The starting design is a helical minibinder of 69 residues, and its target is a cyclase family protein from Spirochaetales. All structures and effects on binding described here come from calculation, with none measured in the laboratory.

Target sequence: MKSWDKMYRTAELINLSHTLSDGDVSYPGDPPTLIREWATLEKDHFRLKQISFGSHSSTHMDSPSHLIQEGRSLDSYSPSAFFHEAFVLDCRGLLSIGEKEVGVVPSAVTAVLFLTGWQEHWNQERYLEDPPLLTKGATSLLLERGVRMFGFDSPSCDELSSESLPIHHLIFSYDGLILENLCNLDRIAGKIVSLVALPMLLSESDGAPARVIASSTL

Starting binder sequence: MKFEDLPERIRERLLEAYEMAAEFHPDLSPEEIIAKLLYINLRGYLKKYFSEEEVEEILEEFLKELKKR

The predicted pose of the binder on its target:
């Protein structure tokens, strides 16, 4: 029995989401992230911002409807789908994350967060250059064990030039969810953490920005 | 390559991104919008179809097109 309320009261909470900011680097071809002042304290006596972003902007969650005609949208998932025991796999220095590397993942977790080190390049052109890839073998092994949440501190687990997105498709075929553009994974490398990843509740959404936090309890 | 010689789909995507950003930042020049808000994203998009040298030329021609408007 997992008790996420204990995480709120007694544990150090670690933020895993980037700040969503005006002009953030987005996936090539996606809408820009734009923020402007709508009202100011000086002129209007209150602050308000107008915000525009793609559903896959900044730290975000992908659902099956992103790629699959009849795939589930995020709003069809029970809130319980966003709470996990997660293992943080240190993948820094790898070009490819295969079955050998995922073999150390404990059998009891329902999520894996892949620390690639790409988080260090956030909002730089380098961020979009050859992030480490997850292999079909590694993905299948984790899915067969019951992992349903896959998180990356990189823009994608598939090649950025890929039109087929085979790893995304494989995860989605199990109704799995993907977190992209995570940060601060280096602070929890090699640990099992209590994970909460709450996507913005958007109608019929293929993805949404998410606030992601971890509790490093023991 | 001149802007009008680009495939229609690519021209539409470039203009849409610019027009969205210009609406949010009406006080910025076309050069400022590209440099501050869009440069890396548009380069990443164009590199799916063109070489590095072509991408540079396309962005320069795009800026020329925007200044006409």
């Amino acid at each position: 029995m997992k008790s996420w309320d204990k995480m709120y009261r007694t544990a150090e909470l670690i933020n895993l989401s980037h700040t969503l900011s005006d002009g953030d680097v987005s996936y090539p071809g996606d809408p820009p992230t734009l923020i402007r002042e709508w009202a100011t304290l000086e002129k209007d006596h209150f602050r308000l911002k107008q915000i525009s972003f793609g559903s896959h902007s900044s730290t975000h969650m992908d659902s099956p409807s992103h790629l699959i005609q009849e795939g589930r949208s995020l709003d069809s998932y029970s809130p319980s789908a966003f709470f996990h025991e997660a293992f943080v796999l240190d993948c820094r220095g790898l070009l490819s994350i295969g079955e050998k590397e995922v073999g150390v993942v404990p059998s009891a977790v329902t999520a894996v967060l892949f620390l690639t080190g790409w988080q260090e390049h956030w909002n730089q052109e380098r961020y979009l250059e050859d992030p480490p890839l997850l292999t079909k073998g590694a993905t299948s092994l984790l899915l067969e064990r019951g992992v349903r949440m896959f998180g990356f501190d990189s823009p994608s687990c598939d090649e950025l030039s890929s039109e087929s997105l085979p790893i995304h498709h494989l995860i989605f075929s199990y109704d799995g969810l993907i977190l992209e553009n995570l940060c601060n994974l280096d602070r929890i490398a090699g640990k099992i953490v209590s994970l909460v990843a709450l996507p913005m509740l958007l109608s019929e959404s293929d993805g949404a920005p998410a606030r992601v936090i971890a509790s490093s309890t023991l | 390559m001149k802007f009008e010689d680009l495939p229609e789909r690519i021209r539409e995507r470039l203009l849409e991104a610019y027009e969205m950003a210009a609406e949010f930042h009406p006080d910025l020049s076309p050069e400022e919008i590209i440099a501050k808000l869009l440069y890396i994203n548009l380069r990443g998009y164009l590199k799916k179809y063109f070489s590095e040298e072509e991408v540079e030329e396309i962005l320069e021609e795009f800026l020329k097109e925007l200044k006409k408007r």

The binder meets the target mainly through its first two helices. On helix 1, F24 lies across target strand residues L34, I35, R36, Q50, I51 and S52, while M20 and A21 rest against target P32 and L34. Helix 2 follows the target loop from V25 to P32, where binder N41 hydrogen-bonds to S26. Further along, binder R43 and K47 form salt bridges with target E125.

## Step 1: positions 24 and 45

F24K/Y45D makes predicted affinity fall sharply. The variant cannot be placed reliably on the target. Binder F24 had covered the target's strands and Y45 had lain against target G29, so replacing both rings with charges probably removes useful nonpolar surface. The starting design remains the running best.

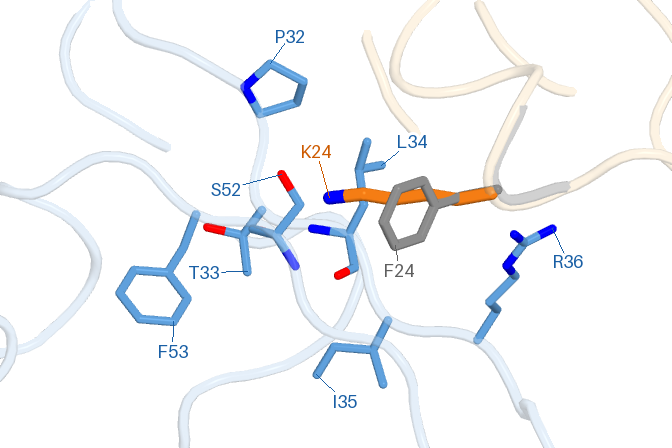
F24K overlaid on the earlier pose near target L34, R36 and S52, with the old side chain gray, the new one orange and target residues blue. Each close-up shows one of several predicted models, with close polar atoms joined by dashes; the discussion ignores those that don't recur across predictions.

## Step 2: positions 26, 38 and 41

With P26E/L38M/N41Q, predicted binding is greatly reduced, and no dependable pose emerges. Originally, binder P26 grazes target R36, L38 rests on target P32, and N41 hydrogen-bonds to target S26. The longer glutamine may fit that loop poorly, though either accompanying swap could be responsible.

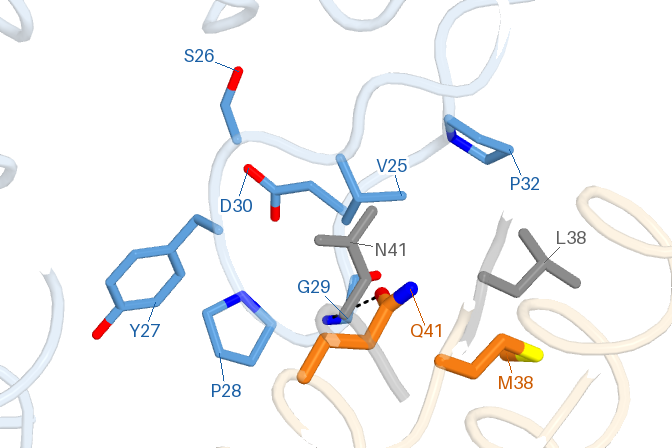
N41Q and L38M beside the target loop from V25 to P32.

## Step 3: positions 17 and 41

A17N/N41S raises predicted affinity and becomes the running best. Binder S41 keeps the hydrogen bond to the backbone of target S26 but gives up the contact with V25. N17 lightly brushes target D30, P31 and P32, where alanine reached only P32. Elsewhere, binder L37 meets target D22 and K47 pairs with target E129. A compact hydroxyl may suit this backbone-lined spot, but neither swap is tested alone.

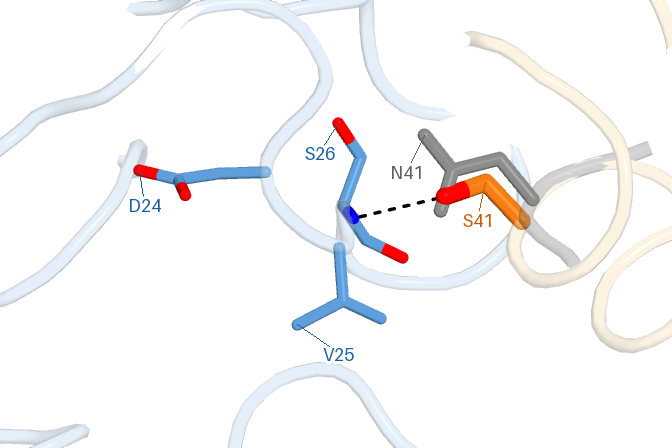
N41S next to target D24, V25 and S26.

## Step 4: positions 17 and 40

Predicted affinity falls with N17W/I40L. The binder's tryptophan lies more fully against target G29, D30 and P32, and L40 touches target Q124 and E125 as isoleucine did. However, binder R43 no longer rests against target E125, and binder E52 approaches that same acid. Repulsion there may outweigh the added contact.

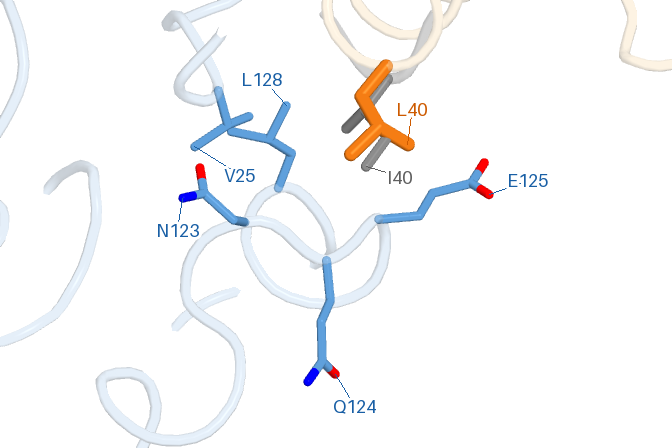
I40L among target V25, Q124, E125 and L128.

## Step 5: positions 17 and 38

N17D/L38V brings a large drop in predicted affinity. On helix 2, the shorter valine only skims target P32, which leucine had covered. On helix 1, aspartate puts a negative charge near target D30. Both weaker packing and repulsion are plausible causes.

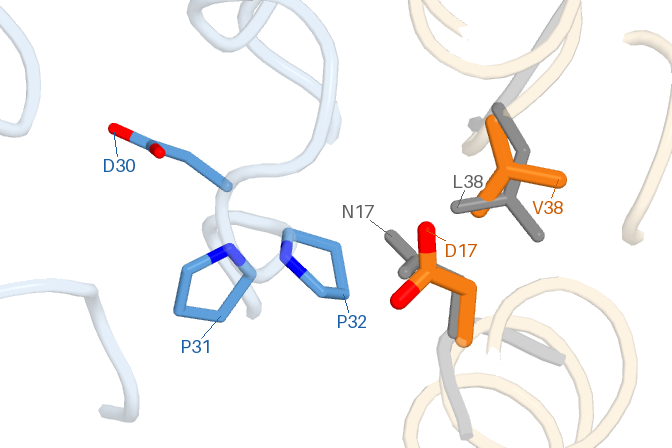
N17D and L38V facing target D30, P31 and P32.

## Step 6: positions 21 and 44

Predicted binding is much reduced by A21V/G44R. Binder G44 had hardly reached target P28 and L128, whereas arginine contacts both and forms salt bridges with target E125 and E129. V21 adds target P32 to alanine's contact with L34. Meanwhile, binder L37 and L38 lose their hold on target D22 and P32, and K47 loses its salt bridge to E129. The extra bulk may push helix 2 out of place.

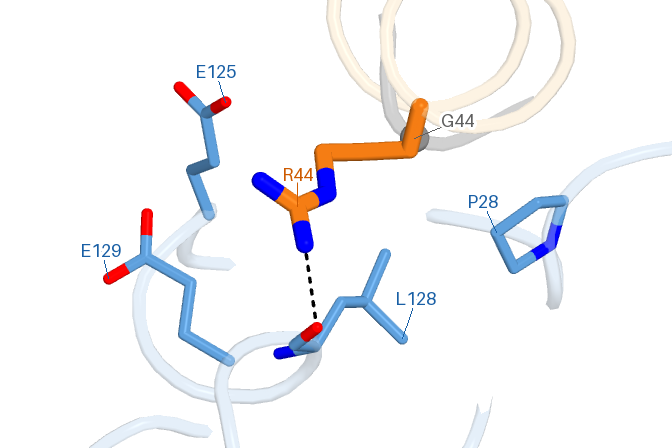
G44R with target P28, E125, L128 and E129.

## Step 7: positions 17, 24 and 40

N17R/F24Q/I40N lowers predicted affinity steeply, leaving the binder without a trustworthy placement. Amides replace both the F24 ring on the target's strands and the I40 side chain against target Q124 and E125, while a long arginine replaces N17 by the loop. Loss of hydrophobic contact is a likely contributor.

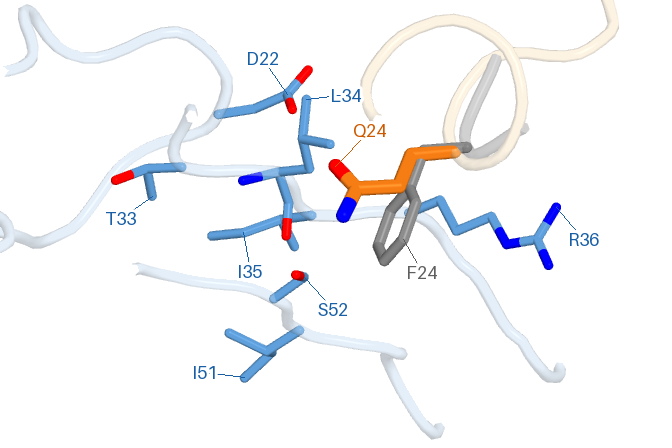
F24Q superimposed on the earlier pose near target L34, I35, R36 and S52.

## Step 8: positions 37, 44 and 48

Predicted binding is improved by L37Y/G44A/K48R, which becomes the running best. Binder L37 had simply leaned on target D22. Tyrosine hydrogen-bonds to it and also lies against G23 and L34, offering a polar group and a nonpolar face to a mixed surface. The methyl of binder A44 settles against target P28 and L128, which glycine scarcely reached. Binder R48 hydrogen-bonds to the backbone of target L160, where lysine made only glancing contact.

Binder S41 also gains a hydrogen bond to the backbone of target Y27, although K47 loses its link to target E129. Any of the three swaps could contribute to the gain.

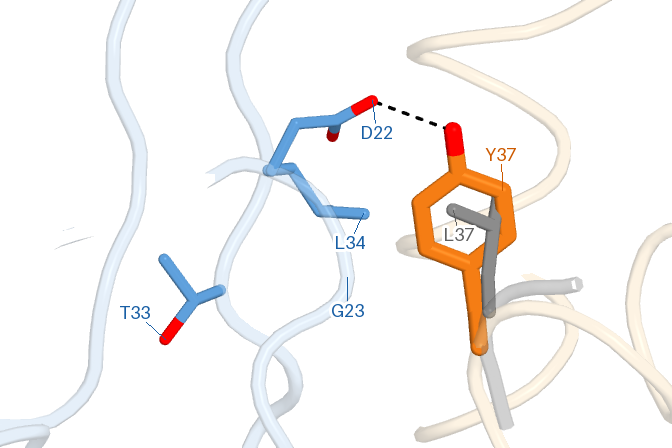
L37Y beside target D22, G23, T33 and L34.

## Step 9: positions 20 and 43

With M20L/R43K, predicted affinity rises, and both swaps join the running best. Binder M20 had rested on target P31 and P32, while leucine spans P32 and L34, a nonpolar patch that plausibly suits its branched shape. Binder K43 preserves arginine's salt bridge to target E125 and also lies against that residue. Their separate effects are unknown.

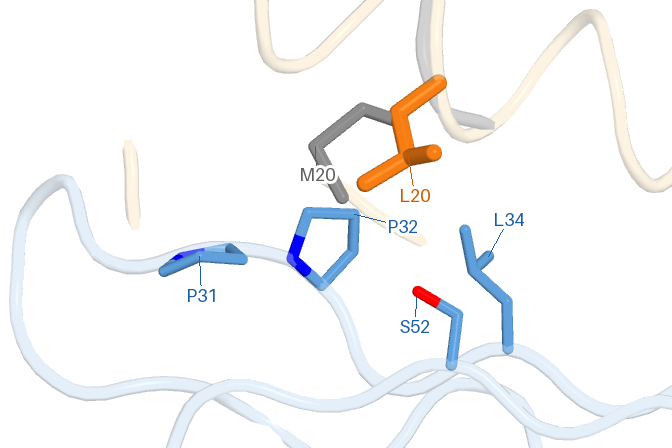
M20L near target P31, P32, L34 and S52.

## Step 10: positions 17 and 21

N17Q/A21K reduces predicted binding severely. No reliable complex is obtained. Binder A21 had sat against target L34, where a long, charged lysine may lack room. Glutamine also lengthens the side chain that had skirted target G29 to P32.

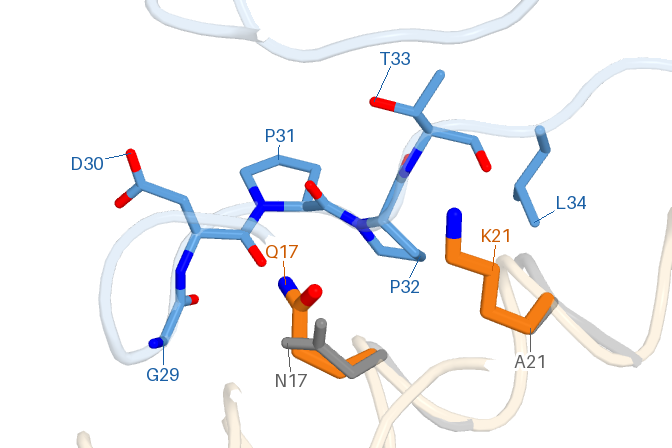
N17Q and A21K laid over the earlier pose, alongside target G29 to L34.

## Step 11: positions 37 and 40

Under Y37H/I40A, predicted affinity falls. Binder H37 still meets target G23 and L34 but lacks tyrosine's hydrogen bond to D22. A40 keeps target V25 and E125 while losing Q124. Both side chains seem to reach less far, and a new contact between binder Y39 and target E125 does not make up the difference.

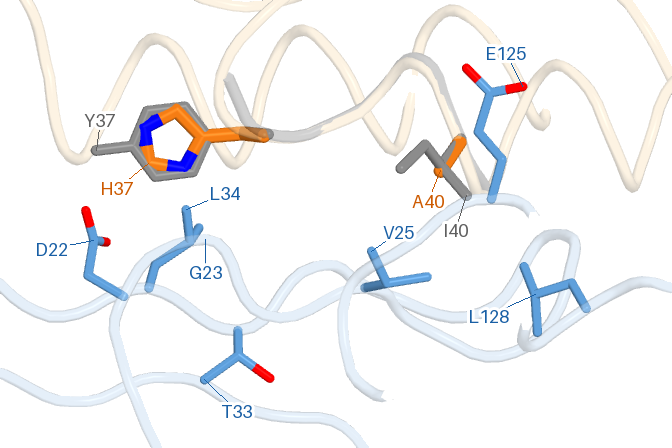
Y37H and I40A with target D22, G23, V25, L34 and E125.

## Step 12: positions 37 and 45

Y37P/Y45H causes a steep fall in predicted affinity. Binder P37 touches target G23 and D24, abandoning D22 and L34, while H45 retains tyrosine's contacts with target P28 and G29. Binder I40 also loses target V25, and S41 its bond to target Y27. Proline lacks a backbone hydrogen-bond donor and may distort helix 2.

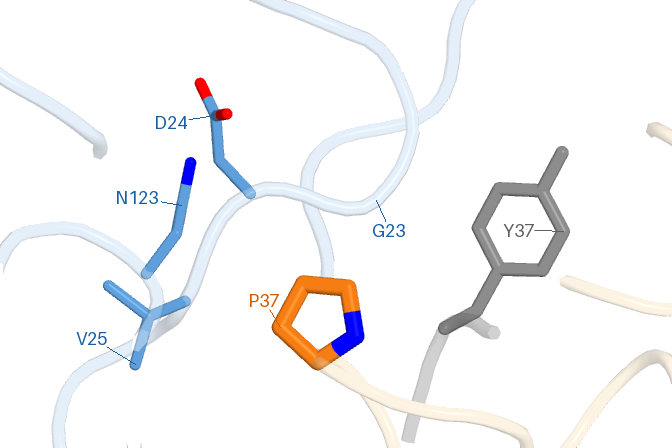
Y37P near target G23, D24 and V25, with the old binder superimposed on the new pose.

## Step 13: positions 24 and 41

Predicted binding is strongly reduced with F24L/S41G. Of the strand surface that binder F24 covered, leucine keeps only target L34, and the backbone hydrogen bond from binder E23 to target R36 disappears. Glycine has no hydroxyl, and the bonds binder S41 made to the backbone of target S26, Y27 and G29 are gone. This suggests that being hydrophobic is not enough at 24, nor being small at 41.

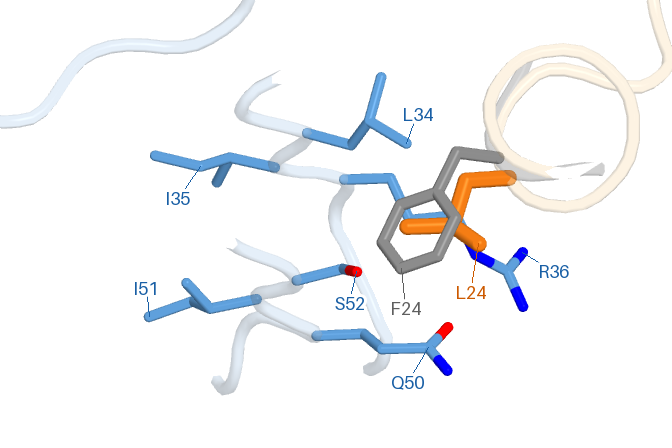
F24L against target L34, R36, Q50, I51 and S52.

## Step 14: positions 16, 49 and 60

E16Q/Y49F/E60A leaves predicted binding essentially unchanged. These binder positions, one on each helix, make no lasting contact with the target before or after, which probably explains their tolerance. The swaps are not carried forward.

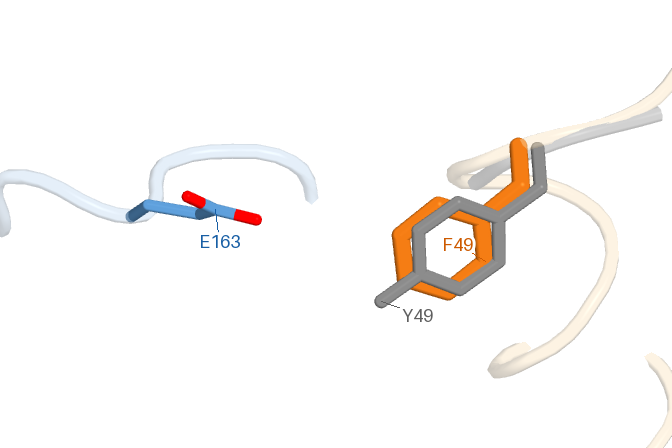
Y49F shown with target E163.

## Step 15: positions 37 and 45

Predicted affinity falls a long way with Y37N/Y45E. Binder N37 still hydrogen-bonds to target D22 but loses the ring's contact with G23 and L34. E45 stays against target P28 and bonds to the backbone of G29, while binder S41 loses its bonds to target Y27 and G29, and L20 leaves target P32. Hydrogen bonding appears a poor substitute for the two aromatic faces.

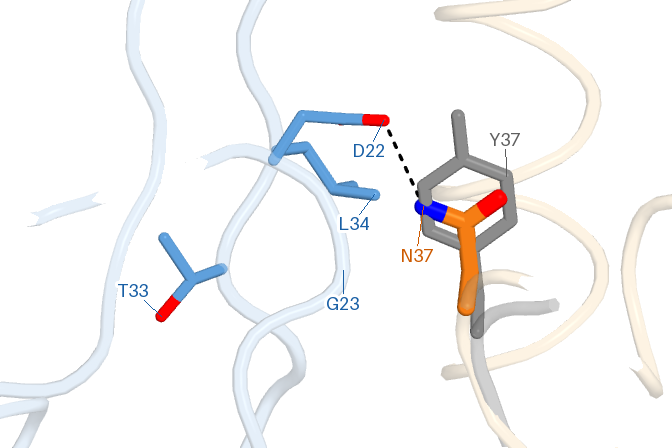
Y37N by target D22, G23, T33 and L34.

## Step 16: positions 24, 36 and 37

For F24H/K36Y/Y37E, predicted binding is heavily reduced. Binder H24 retains target L34, R36 and S52 but no longer reaches Q50 or I51. E37 bonds to the backbone of target G23, yet sets a like charge beside D22, tyrosine's former partner. Y36 loses lysine's faint touch on those two target residues. Reduced strand coverage and repulsion probably both count.

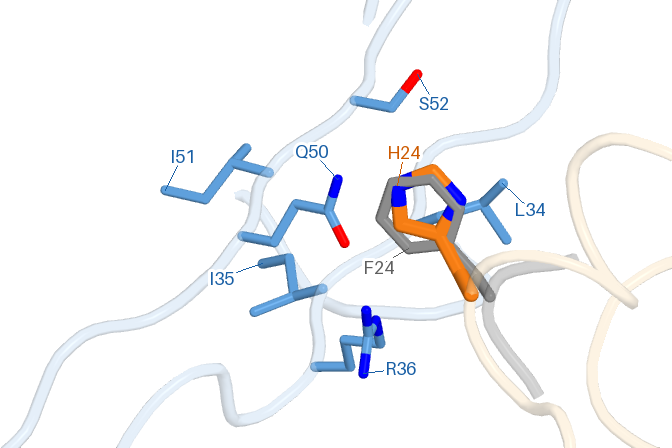
F24H among target L34, R36, Q50, I51 and S52.

## Step 17: positions 17, 39 and 45

N17H/Y39L/Y45V sends predicted affinity far down. Binder H17 presses more closely than asparagine on target G29 to P32. However, V45 keeps only target P28, binder R13 joins it in losing target G29, and L39 lacks tyrosine's slight contact with target E125. Uncovering G29 may matter, though the contacts do not clearly explain so large a loss.

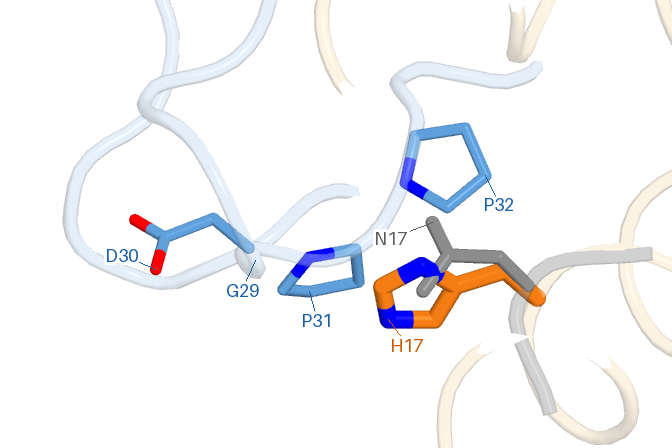
N17H along target G29, D30, P31 and P32.

## Step 18: positions 23, 24 and 40

With E23K/F24K/I40V, predicted affinity falls drastically, and the binder's position becomes uncertain. Binder E23 had bonded through its backbone to target R36, and F24 had lain against it. Two lysines here would remove the ring and bring positive charge toward that arginine, probably an unfavorable exchange. Valine also shortens the side chain that met target V25, Q124 and E125.

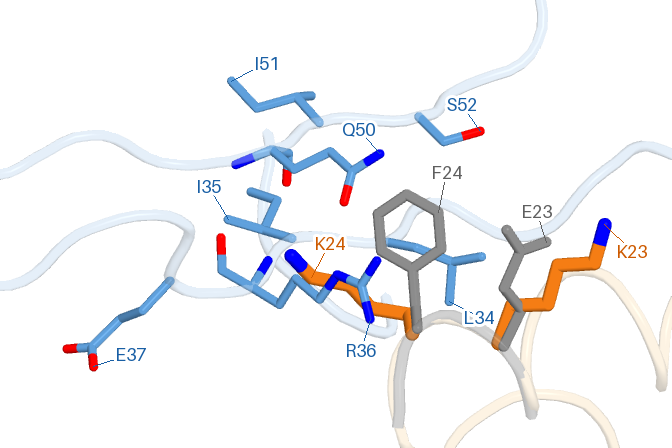
F24K and E23K overlaid on the earlier pose near target L34, R36, E37 and S52.

## The resulting design

The best design overall comes from step 9 and carries A17N/M20L/L37Y/N41S/R43K/G44A/K48R. Its predicted binding is greatly improved over the start, and its interface is modelled with confidence.

Final binder sequence: MKFEDLPERIRERLLENYELAAEFHPDLSPEEIIAKYLYISLKAYLKRYFSEEEVEEILEEFLKELKKR

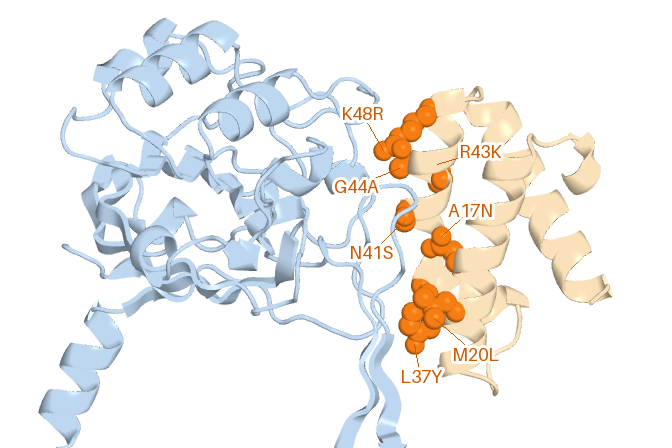
The whole final complex, with the target pale blue, the binder pale orange and side chains that differ from the start as orange spheres.

## What this target wants

Because the swaps come in groups, preferences at single positions are inferences. On binder helix 1, the predictions favor phenylalanine at 24 to span the target's strands, leucine at 20 against target P32 and L34, and a small alanine at 21. Asparagine at 17 accompanies a gain, while variants with larger or charged residues there all do worse.

On helix 2, they favor tyrosine at 37 to combine packing with a hydrogen bond to target D22, and serine at 41 to bond with the loop backbone. Leucine at 38, isoleucine at 40, alanine at 44 and tyrosine at 45 supply close-fitting nonpolar surface. Lysine at 43 pairs with target E125, and arginine at 48 reaches the backbone of target L160.

The predictions argue against giving up the rings at binder positions 24, 37 and 45, adding bulk at 21 or 44, putting proline within helix 2, or placing acids near target D22, D30 and E125. New contacts are a poor guide when they come at the expense of established ones.